Scientist: The target is a bacterial toxin: MIDLAKITGFDWDDGNARKNDKHDVSTAEAEQIFFNDPLLLLADGKHSQGESRFHALGKTDEGRTLHITFTLRKAGEKIRVISARDMHRKERKIYEQTT
The starting antibody Fv, numbered sequentially along each chain, is: VH: EVQLVQSGAEVKKPGASVKVSCKASGYTFTEKITHWVRQAPGQGLEWIGGIDSKHGDTKYRQKFQGRVTMTADTSTSTVYMELSSLRSEDTAVYYCARGRRDGFLLSGTPALDVWGQGTLVTVSS VL: DVQVTQSPSSLSASVGDRVTITCRSSQSLSEYLLYNALSWYLHKPGKAPQLLIYEASNRASGVPDRFSGSGSGTDFTLTISSLQPEDFATYYCMQSWKAPRTFGQGTKVEIK

Co-folded model of the target and the binder:
Amino acid sequence: MIDLAKITGFDWDDGNARKNDKHDVSTAEAEQIFFNDPLLLLADGKHSQGESRFHALGKTDEGRTLHITFTLRKAGEKIRVISARDMHRKERKIYEQTT
Amino acid sequence: EVQLVQSGAEVKKPGASVKVSCKASGYTFTEKITHWVRQAPGQGLEWIGGIDSKHGDTKYRQKFQGRVTMTADTSTSTVYMELSSLRSEDTAVYYCARGRRDGFLLSGTPALDVWGQGTLVTVSS
Amino acid sequence: DVQVTQSPSSLSASVGDRVTITCRSSQSLSEYLLYNALSWYLHKPGKAPQLLIYEASNRASGVPDRFSGSGSGTDFTLTISSLQPEDFATYYCMQSWKAPRTFGQGTKVEIK
């Protein structure tokens, strides 16, 4: 089980910061969903090879609903966003069923 | 200090409505969902619903759908719960509670970490 | 709806006793999640409920370390390692995996 209480921030560099161009999601928007309720944190249902990956479903401050794929870095203390995009219809349905 | 302070006790007749207020202080009101939970005499705790005050989104337990309305006033950090068409079985203590998020970002769990003092609503003829 | 069932419904115990309360969910509260979507509350008459344990095993701020939680999936346990006079109360578990949120029926702990 991951120790979520260890997390203290985000791990950004040029490599993952450029991802916002692909889906028009800024680093600010990607961070916001981790501060807004409701936030749904999911394990990858399929086996992850090598680096563990996780998913977040949440809302930006403006209400944009995002799906974020992330991993943990720096001994589990930092969230590294791998990709951020709008939720698909199935993801939005799951998110809406959760409080 | 984090607090939720509710409006005072109410006595109502069947068919009336009641509106209970819940004023938040000591935290960023718009970052948390406020939930409502009730306890009827001799019964356990029952979740009614919740409101995301930042976005105005609400979710209600099905049995209350159509009779409950939750609203928020972000300028006063206050949530309201209105319950209409009151029946005697609606007699209960009504609590507001906030959803927990502990640490920097990370609890996606909606445990209810701070509770208001409760508001007794009595519905009687 | 996700159902949660507590056992026992009530118990009597002496100060200093180890007390165990169980909560069983009709659906897994940990499958597909990074956390256990279960919390425990203490409720005394005339007072607001108080969060004791979140995410099945984490003590809330200010909760004495005699309270501990464990379990995953569908089976969860609250343990009071050495019961104190102030622990006389009704205890509830709550699932937060799916709406509506649902509480167990409660466990009343009475001191002999």
All structures and outcomes here are computed, with nothing measured in a lab.

If the binder carried heavy Arg101Tyr, would its predicted binding get stronger?

Colleague: No, it would stay about the same. The arginine only grazes target Phe35, and tyrosine finds no steady contact. Heavy Leu106 gains packing on target Phe35 while light Tyr35 loses target Leu41, perhaps an even trade. Arginine stays.

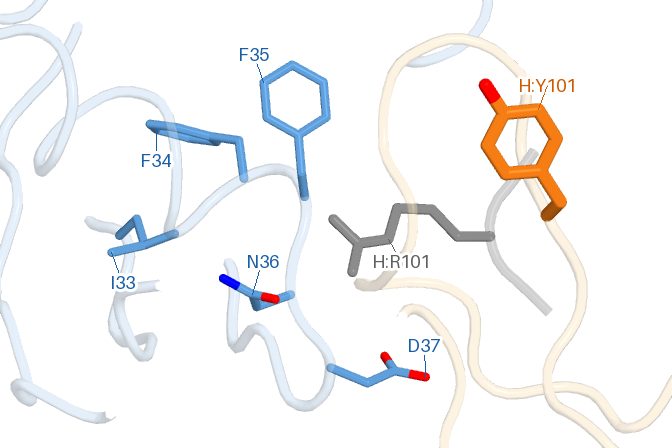
Heavy Arg101Tyr, with the old side chain gray, the new one orange, and target Ile33 through Asp37 blue. In every panel, a dashed line is a polar contact in that particular model; the text follows the consensus of the predictions, so the two can differ.

Scientist: Compare heavy Lys54Arg with the best design so far: which is predicted to bind more tightly?

Colleague: Neither; they look equivalent. Both positive side chains pack against target Asp61 and form a salt bridge with it. Arginine loses the hydrogen bond and packing with target Asn36, suggesting that the charge pair matters more. Lysine stays.

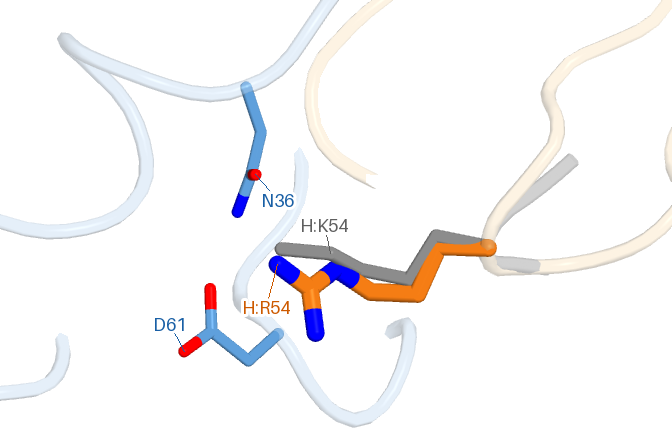
Heavy Lys54Arg beside target Asn36 and Asp61.

Scientist: Which better describes the heavy His55Trp candidate: a stronger predicted binder, or a weaker one?

Colleague: A weaker one, so it is dropped. In CDR-H2, histidine rests against target Lys59 and Gly63 and hydrogen-bonds to the backbone of target Thr60, Asp61 and Gly63. Tryptophan cannot be placed reliably, and may be too large for that polar niche.

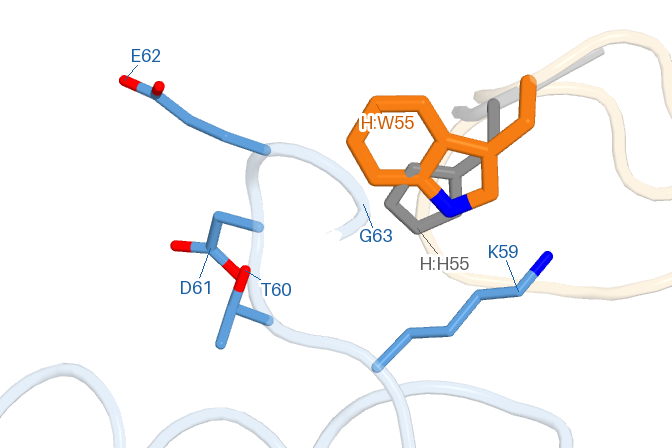
Heavy His55Trp beside target Lys59 through Gly63.

Scientist: Does modelled binding survive heavy Leu105Asp intact?

Colleague: Yes, and it improves, making this the best design so far. The CDR-H3 leucine lies against target Ile7, Phe34 and Ile79, whereas aspartate meets target Ala5. Neighbouring heavy Leu106 gains target Leu41 and also covers target Ile7 and Phe34. The loop may settle better with just one leucine facing that hydrophobic patch.

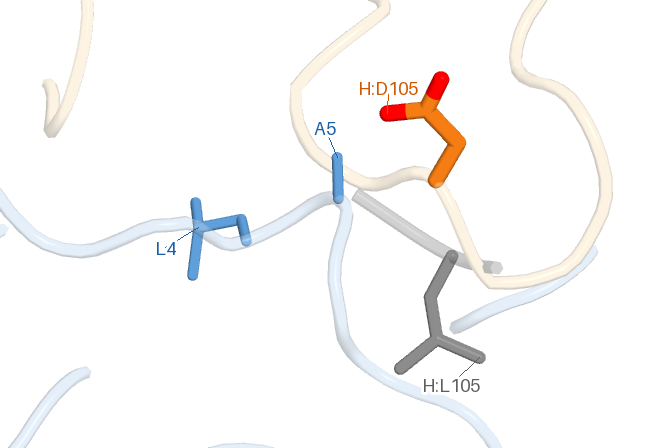
Heavy Leu105Asp near target Leu4 and Ala5, with the old binder laid onto the new pose.

Scientist: What does heavy Leu106Ile do to predicted affinity?

Colleague: It lowers it, so leucine stays. Both side chains touch target Leu4, Ile7 and Phe34, but isoleucine trades target Leu41 for Ile79. Since they are equal in size, the position of the branch probably matters.

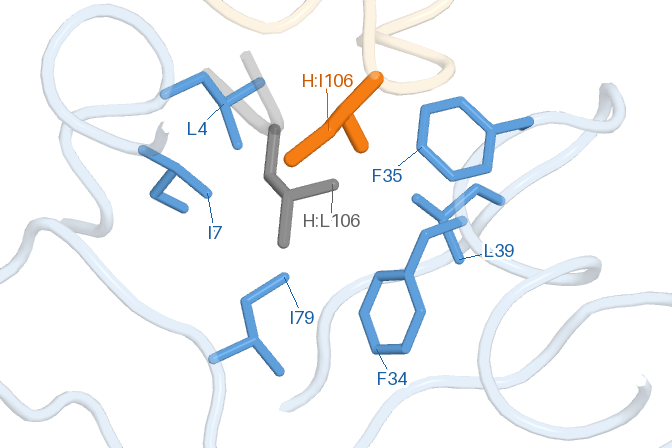
Heavy Leu106Ile near target Leu4, Ile7, Phe34 and Ile79, with the old binder laid onto the new pose.

Scientist: If the binder carried light Leu34Tyr, would binding be expected to strengthen?

Colleague: No, it would weaken sharply. This CDR-L1 leucine makes a backbone-to-backbone hydrogen bond with target Leu41 and nestles among target Leu41, Leu42, Ala43 and Phe54. Tyrosine's placement is uncertain, but its rigid ring could crowd the strand and disturb that pairing. Leucine stays.

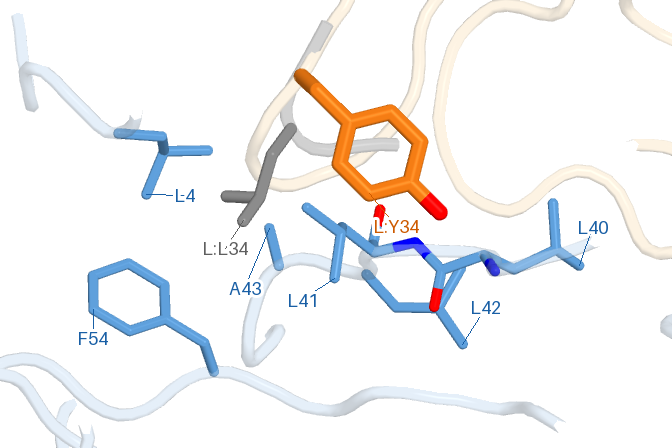
Light Leu34Tyr laid onto the earlier design's pose, near target Leu41, Leu42, Ala43 and Phe54.

Scientist: Compare light Tyr35Phe with the best design so far: which has tighter computed binding?

Colleague: The best design so far does, and it stands. Tyrosine packs against target Leu41, which phenylalanine only brushes. Light Tyr32 gains target Ile94, but heavy Leu106 loses target Leu41 and light Leu34 loses target Ala43. The hydroxyl may help position the ring and its neighbours.

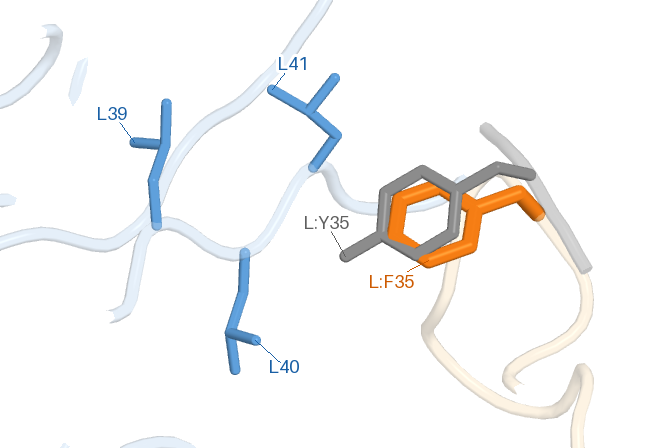
Light Tyr35Phe beside target Leu39, Leu40 and Leu41.

Scientist: Is light Tyr35His predicted to make a stronger binder or a weaker one?

Colleague: A much weaker one, so tyrosine stays. Where tyrosine leans on target Leu41, histidine has no dependable placement. Taken with phenylalanine, this suggests that both the larger ring and its hydroxyl count.

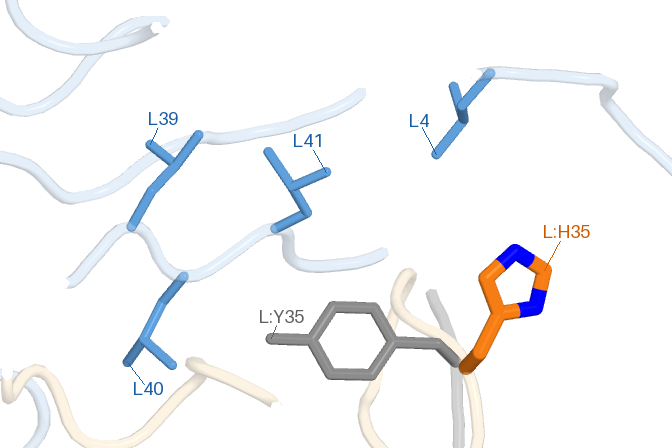
Light Tyr35His laid onto the earlier design's pose, near target Leu4 and Leu39 through Leu41.

Scientist: Does predicted binding survive light Arg101Leu intact?

Colleague: No, it weakens greatly. This CDR-L3 arginine hydrogen-bonds to target Thr99, including its backbone. Leucine's position is unresolved, but its side chain cannot make those bonds, which probably explains the loss. Arginine stays.

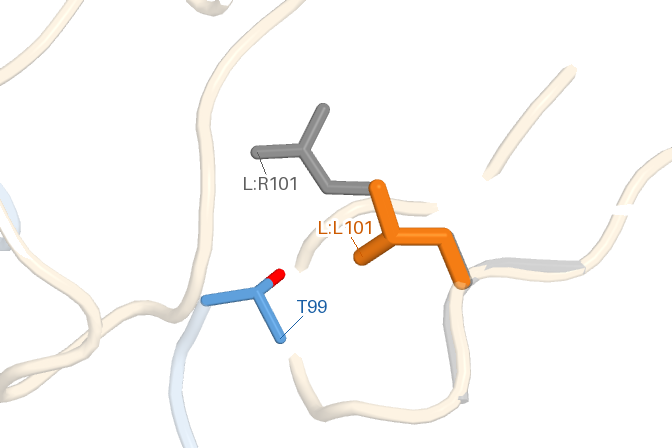
Light Arg101Leu laid onto the earlier design's pose, near target Thr99.

Scientist: What does light Trp97Leu do to computed affinity?

Colleague: It raises it, and the mutation is carried forward. The CDR-L3 tryptophan only skims target Leu40, Ile94, Gln97 and Thr98, and leucine skims just the last. Heavy Ile33 and Lys59 gain packing on target Thr99, and light Tyr32 on target Ile94, although heavy Leu106 loses target Leu41 and light Leu34 loses target Ala43. Removing bulk may let the target's tail settle closer.

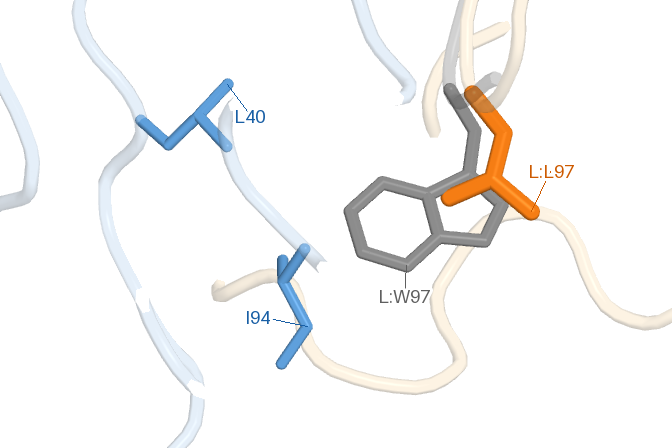
Light Trp97Leu beside target Leu40 and Ile94.

Scientist: If the binder carried light Leu34Met, would modelled binding get stronger?

Colleague: No, it would stay about the same, so leucine remains. Methionine keeps the backbone bond to target Leu41 and the packing on target Leu41 and Phe54, while heavy Asp105 regains target Ala5. A flexible hydrophobic chain seems to fit where tyrosine does not.

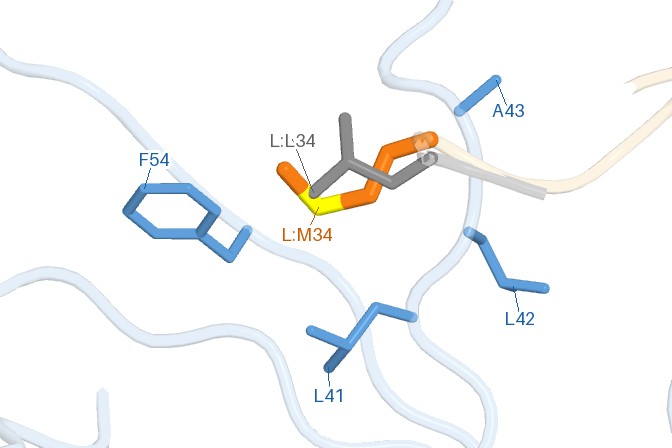
Light Leu34Met beside target Leu41, Leu42, Ala43 and Phe54.

Scientist: Between light Ala99Phe and the best design so far, which is expected to bind more tightly?

Colleague: The best design so far, by a wide margin. Phenylalanine keeps alanine's backbone bond to target Gln97 and adds packing there, and other contacts appear with target Asn36 and Thr98. However, heavy Ile33, His35 and Trp47 all lose target Thr99. The ring may pull the target's tail from its seat on the heavy chain. Alanine stays.

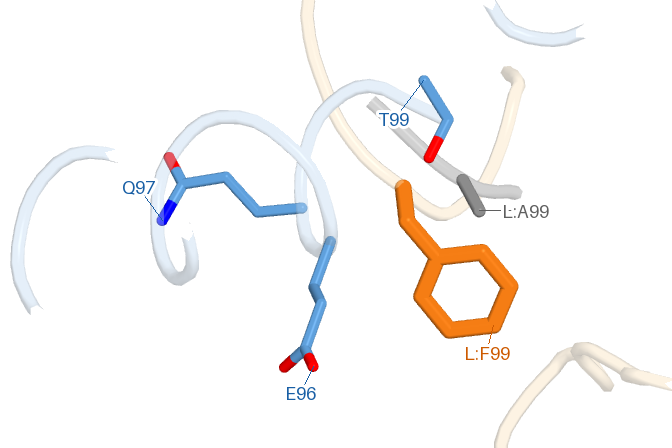
Light Ala99Phe beside target Glu96, Gln97 and Thr99.

Scientist: Which better describes the heavy Asp113Gly candidate: stronger or weaker in predicted binding?

Colleague: Stronger, and it becomes the best design so far. Neither residue has a steady target contact, so the effect looks indirect. Heavy Arg101 takes over a hydrogen bond to the backbone of target Phe34 from heavy Arg100, which also leaves target Asp37, and heavy Lys59 loses target Thr99. Glycine may let CDR-H3 rearrange, but the contacts alone don't explain the gain.

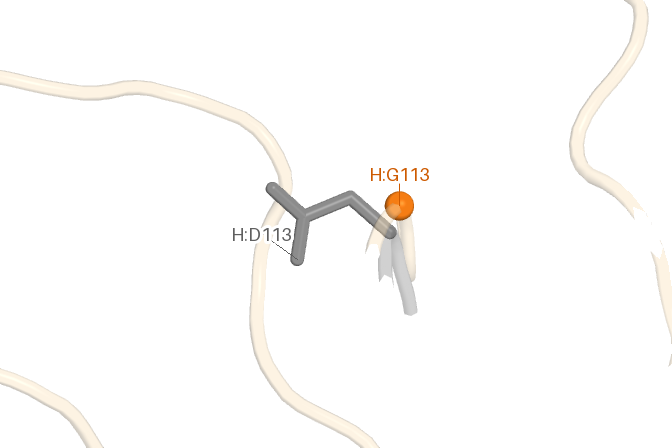
Heavy Asp113Gly, with no target residue close enough to be drawn.

Scientist: On this background, does computed binding survive heavy Lys54Arg intact?

Colleague: Yes, it is about unchanged. This time arginine keeps the hydrogen bond to target Asn36 as well as the packing and salt bridge with target Asp61. Either positive residue seems to serve, and lysine stays.

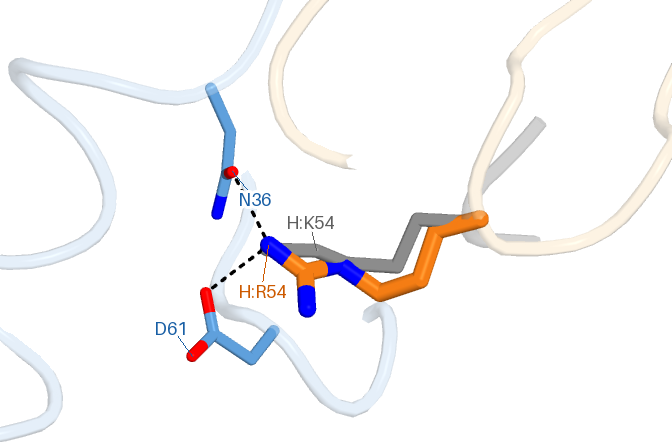
Heavy Lys54Arg beside target Asn36 and Asp61.

Scientist: What does heavy Asp52Tyr do to expected affinity?

Colleague: Nothing meaningful, so aspartate stays. Its salt bridge from CDR-H2 to target Lys59 gives way to tyrosine packing against that lysine and hydrogen-bonding to target Asn36. The new contacts plausibly offset the lost charge pair.

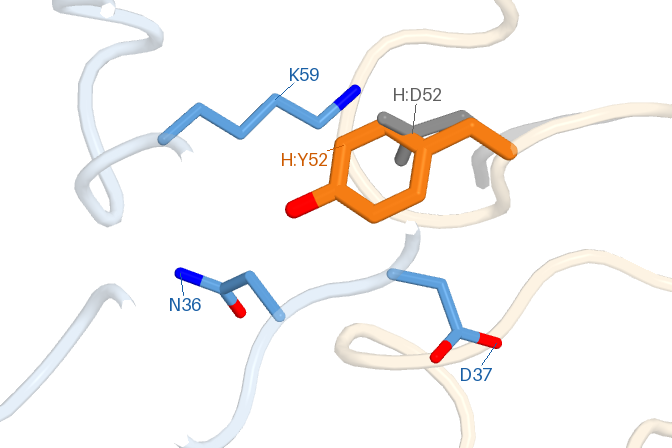
Heavy Asp52Tyr beside target Asn36, Asp37 and Lys59.

Scientist: If the binder carried heavy Lys32Gln, would predicted binding get stronger?

Colleague: No, it would weaken instead. The CDR-H1 lysine lightly touches target Phe35 and Asp37, and glutamine only the latter. Heavy Glu31 loses its backbone bond with target Asp37, and heavy Ile33 loses target Pro38. The positive charge may help hold this loop near the target's aspartate. Lysine stays.

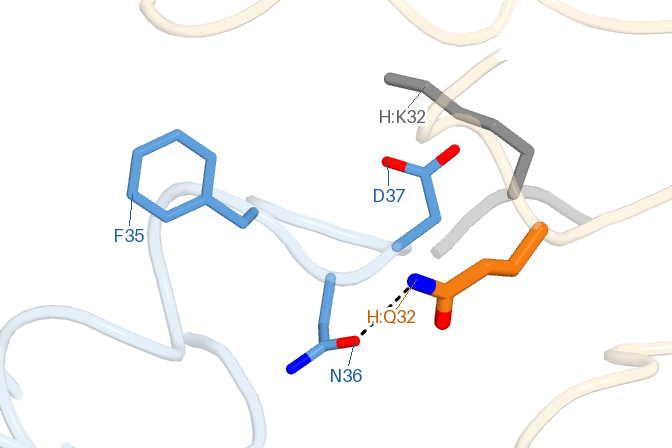
Heavy Lys32Gln beside target Phe35, Asn36 and Asp37.

Scientist: Compare heavy Ile33Lys with the best design so far: which is modelled to bind more tightly?

Colleague: The best design so far does, so isoleucine stays. Lysine retains the contacts with target Asp37 and Thr99 but loses target Pro38. Light Arg101 gains packing on target Thr99, while light Leu33 loses target Leu40. A compact hydrophobic side chain probably suits the proline ring better.

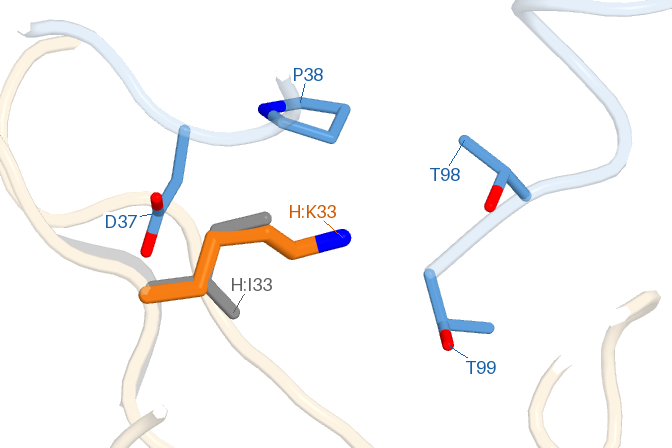
Heavy Ile33Lys beside target Asp37, Pro38, Thr98 and Thr99.

Scientist: Which candidate ranks highest overall?

Colleague: The one combining heavy Leu105Asp, light Trp97Leu and heavy Asp113Gly. It is predicted to bind far better than the start, and its interface is modelled with confidence. Its sequence is: VH: EVQLVQSGAEVKKPGASVKVSCKASGYTFTEKITHWVRQAPGQGLEWIGGIDSKHGDTKYRQKFQGRVTMTADTSTSTVYMELSSLRSEDTAVYYCARGRRDGFDLSGTPALGVWGQGTLVTVSS VL: DVQVTQSPSSLSASVGDRVTITCRSSQSLSEYLLYNALSWYLHKPGKAPQLLIYEASNRASGVPDRFSGSGSGTDFTLTISSLQPEDFATYYCMQSLKAPRTFGQGTKVEIK

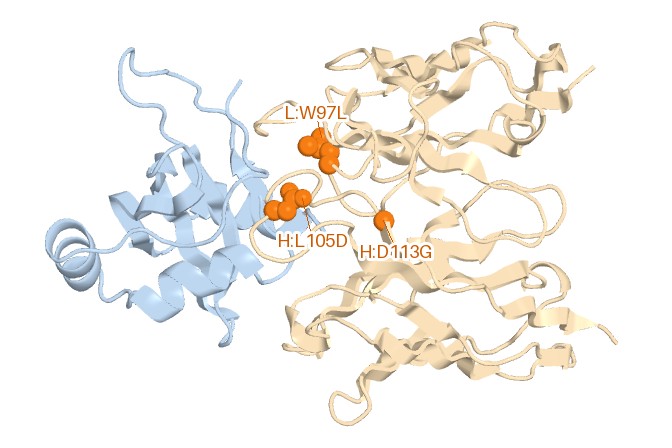
The final complex, with the target pale blue, the binder pale orange, and side chains that differ from the start as orange spheres.

Scientist: What does this target want from a binder?

Colleague: The predictions favor hydrophobic cover from heavy Phe104 and Leu106 around target Ile7, Phe34 and Phe35. Along the strand containing target Leu41, they favor backbone pairing, leucine or methionine at light 34, and tyrosine at light 35. Near target Lys59 and Asp61, they favor histidine at heavy 55 and accept lysine or arginine at heavy 54 and aspartate or tyrosine at heavy 52. Heavy Lys32 and Ile33 suit target Asp37 and Pro38, while a small light Ala99 and a hydrogen-bonding light Arg101 suit the target's tail.

They also favor three residues that make little or no contact themselves: heavy Asp105, light Leu97 and heavy Gly113. They argue against large rings at heavy 55 and light 34, 97 and 99, and against even the conservative swaps heavy Leu106Ile and light Tyr35Phe.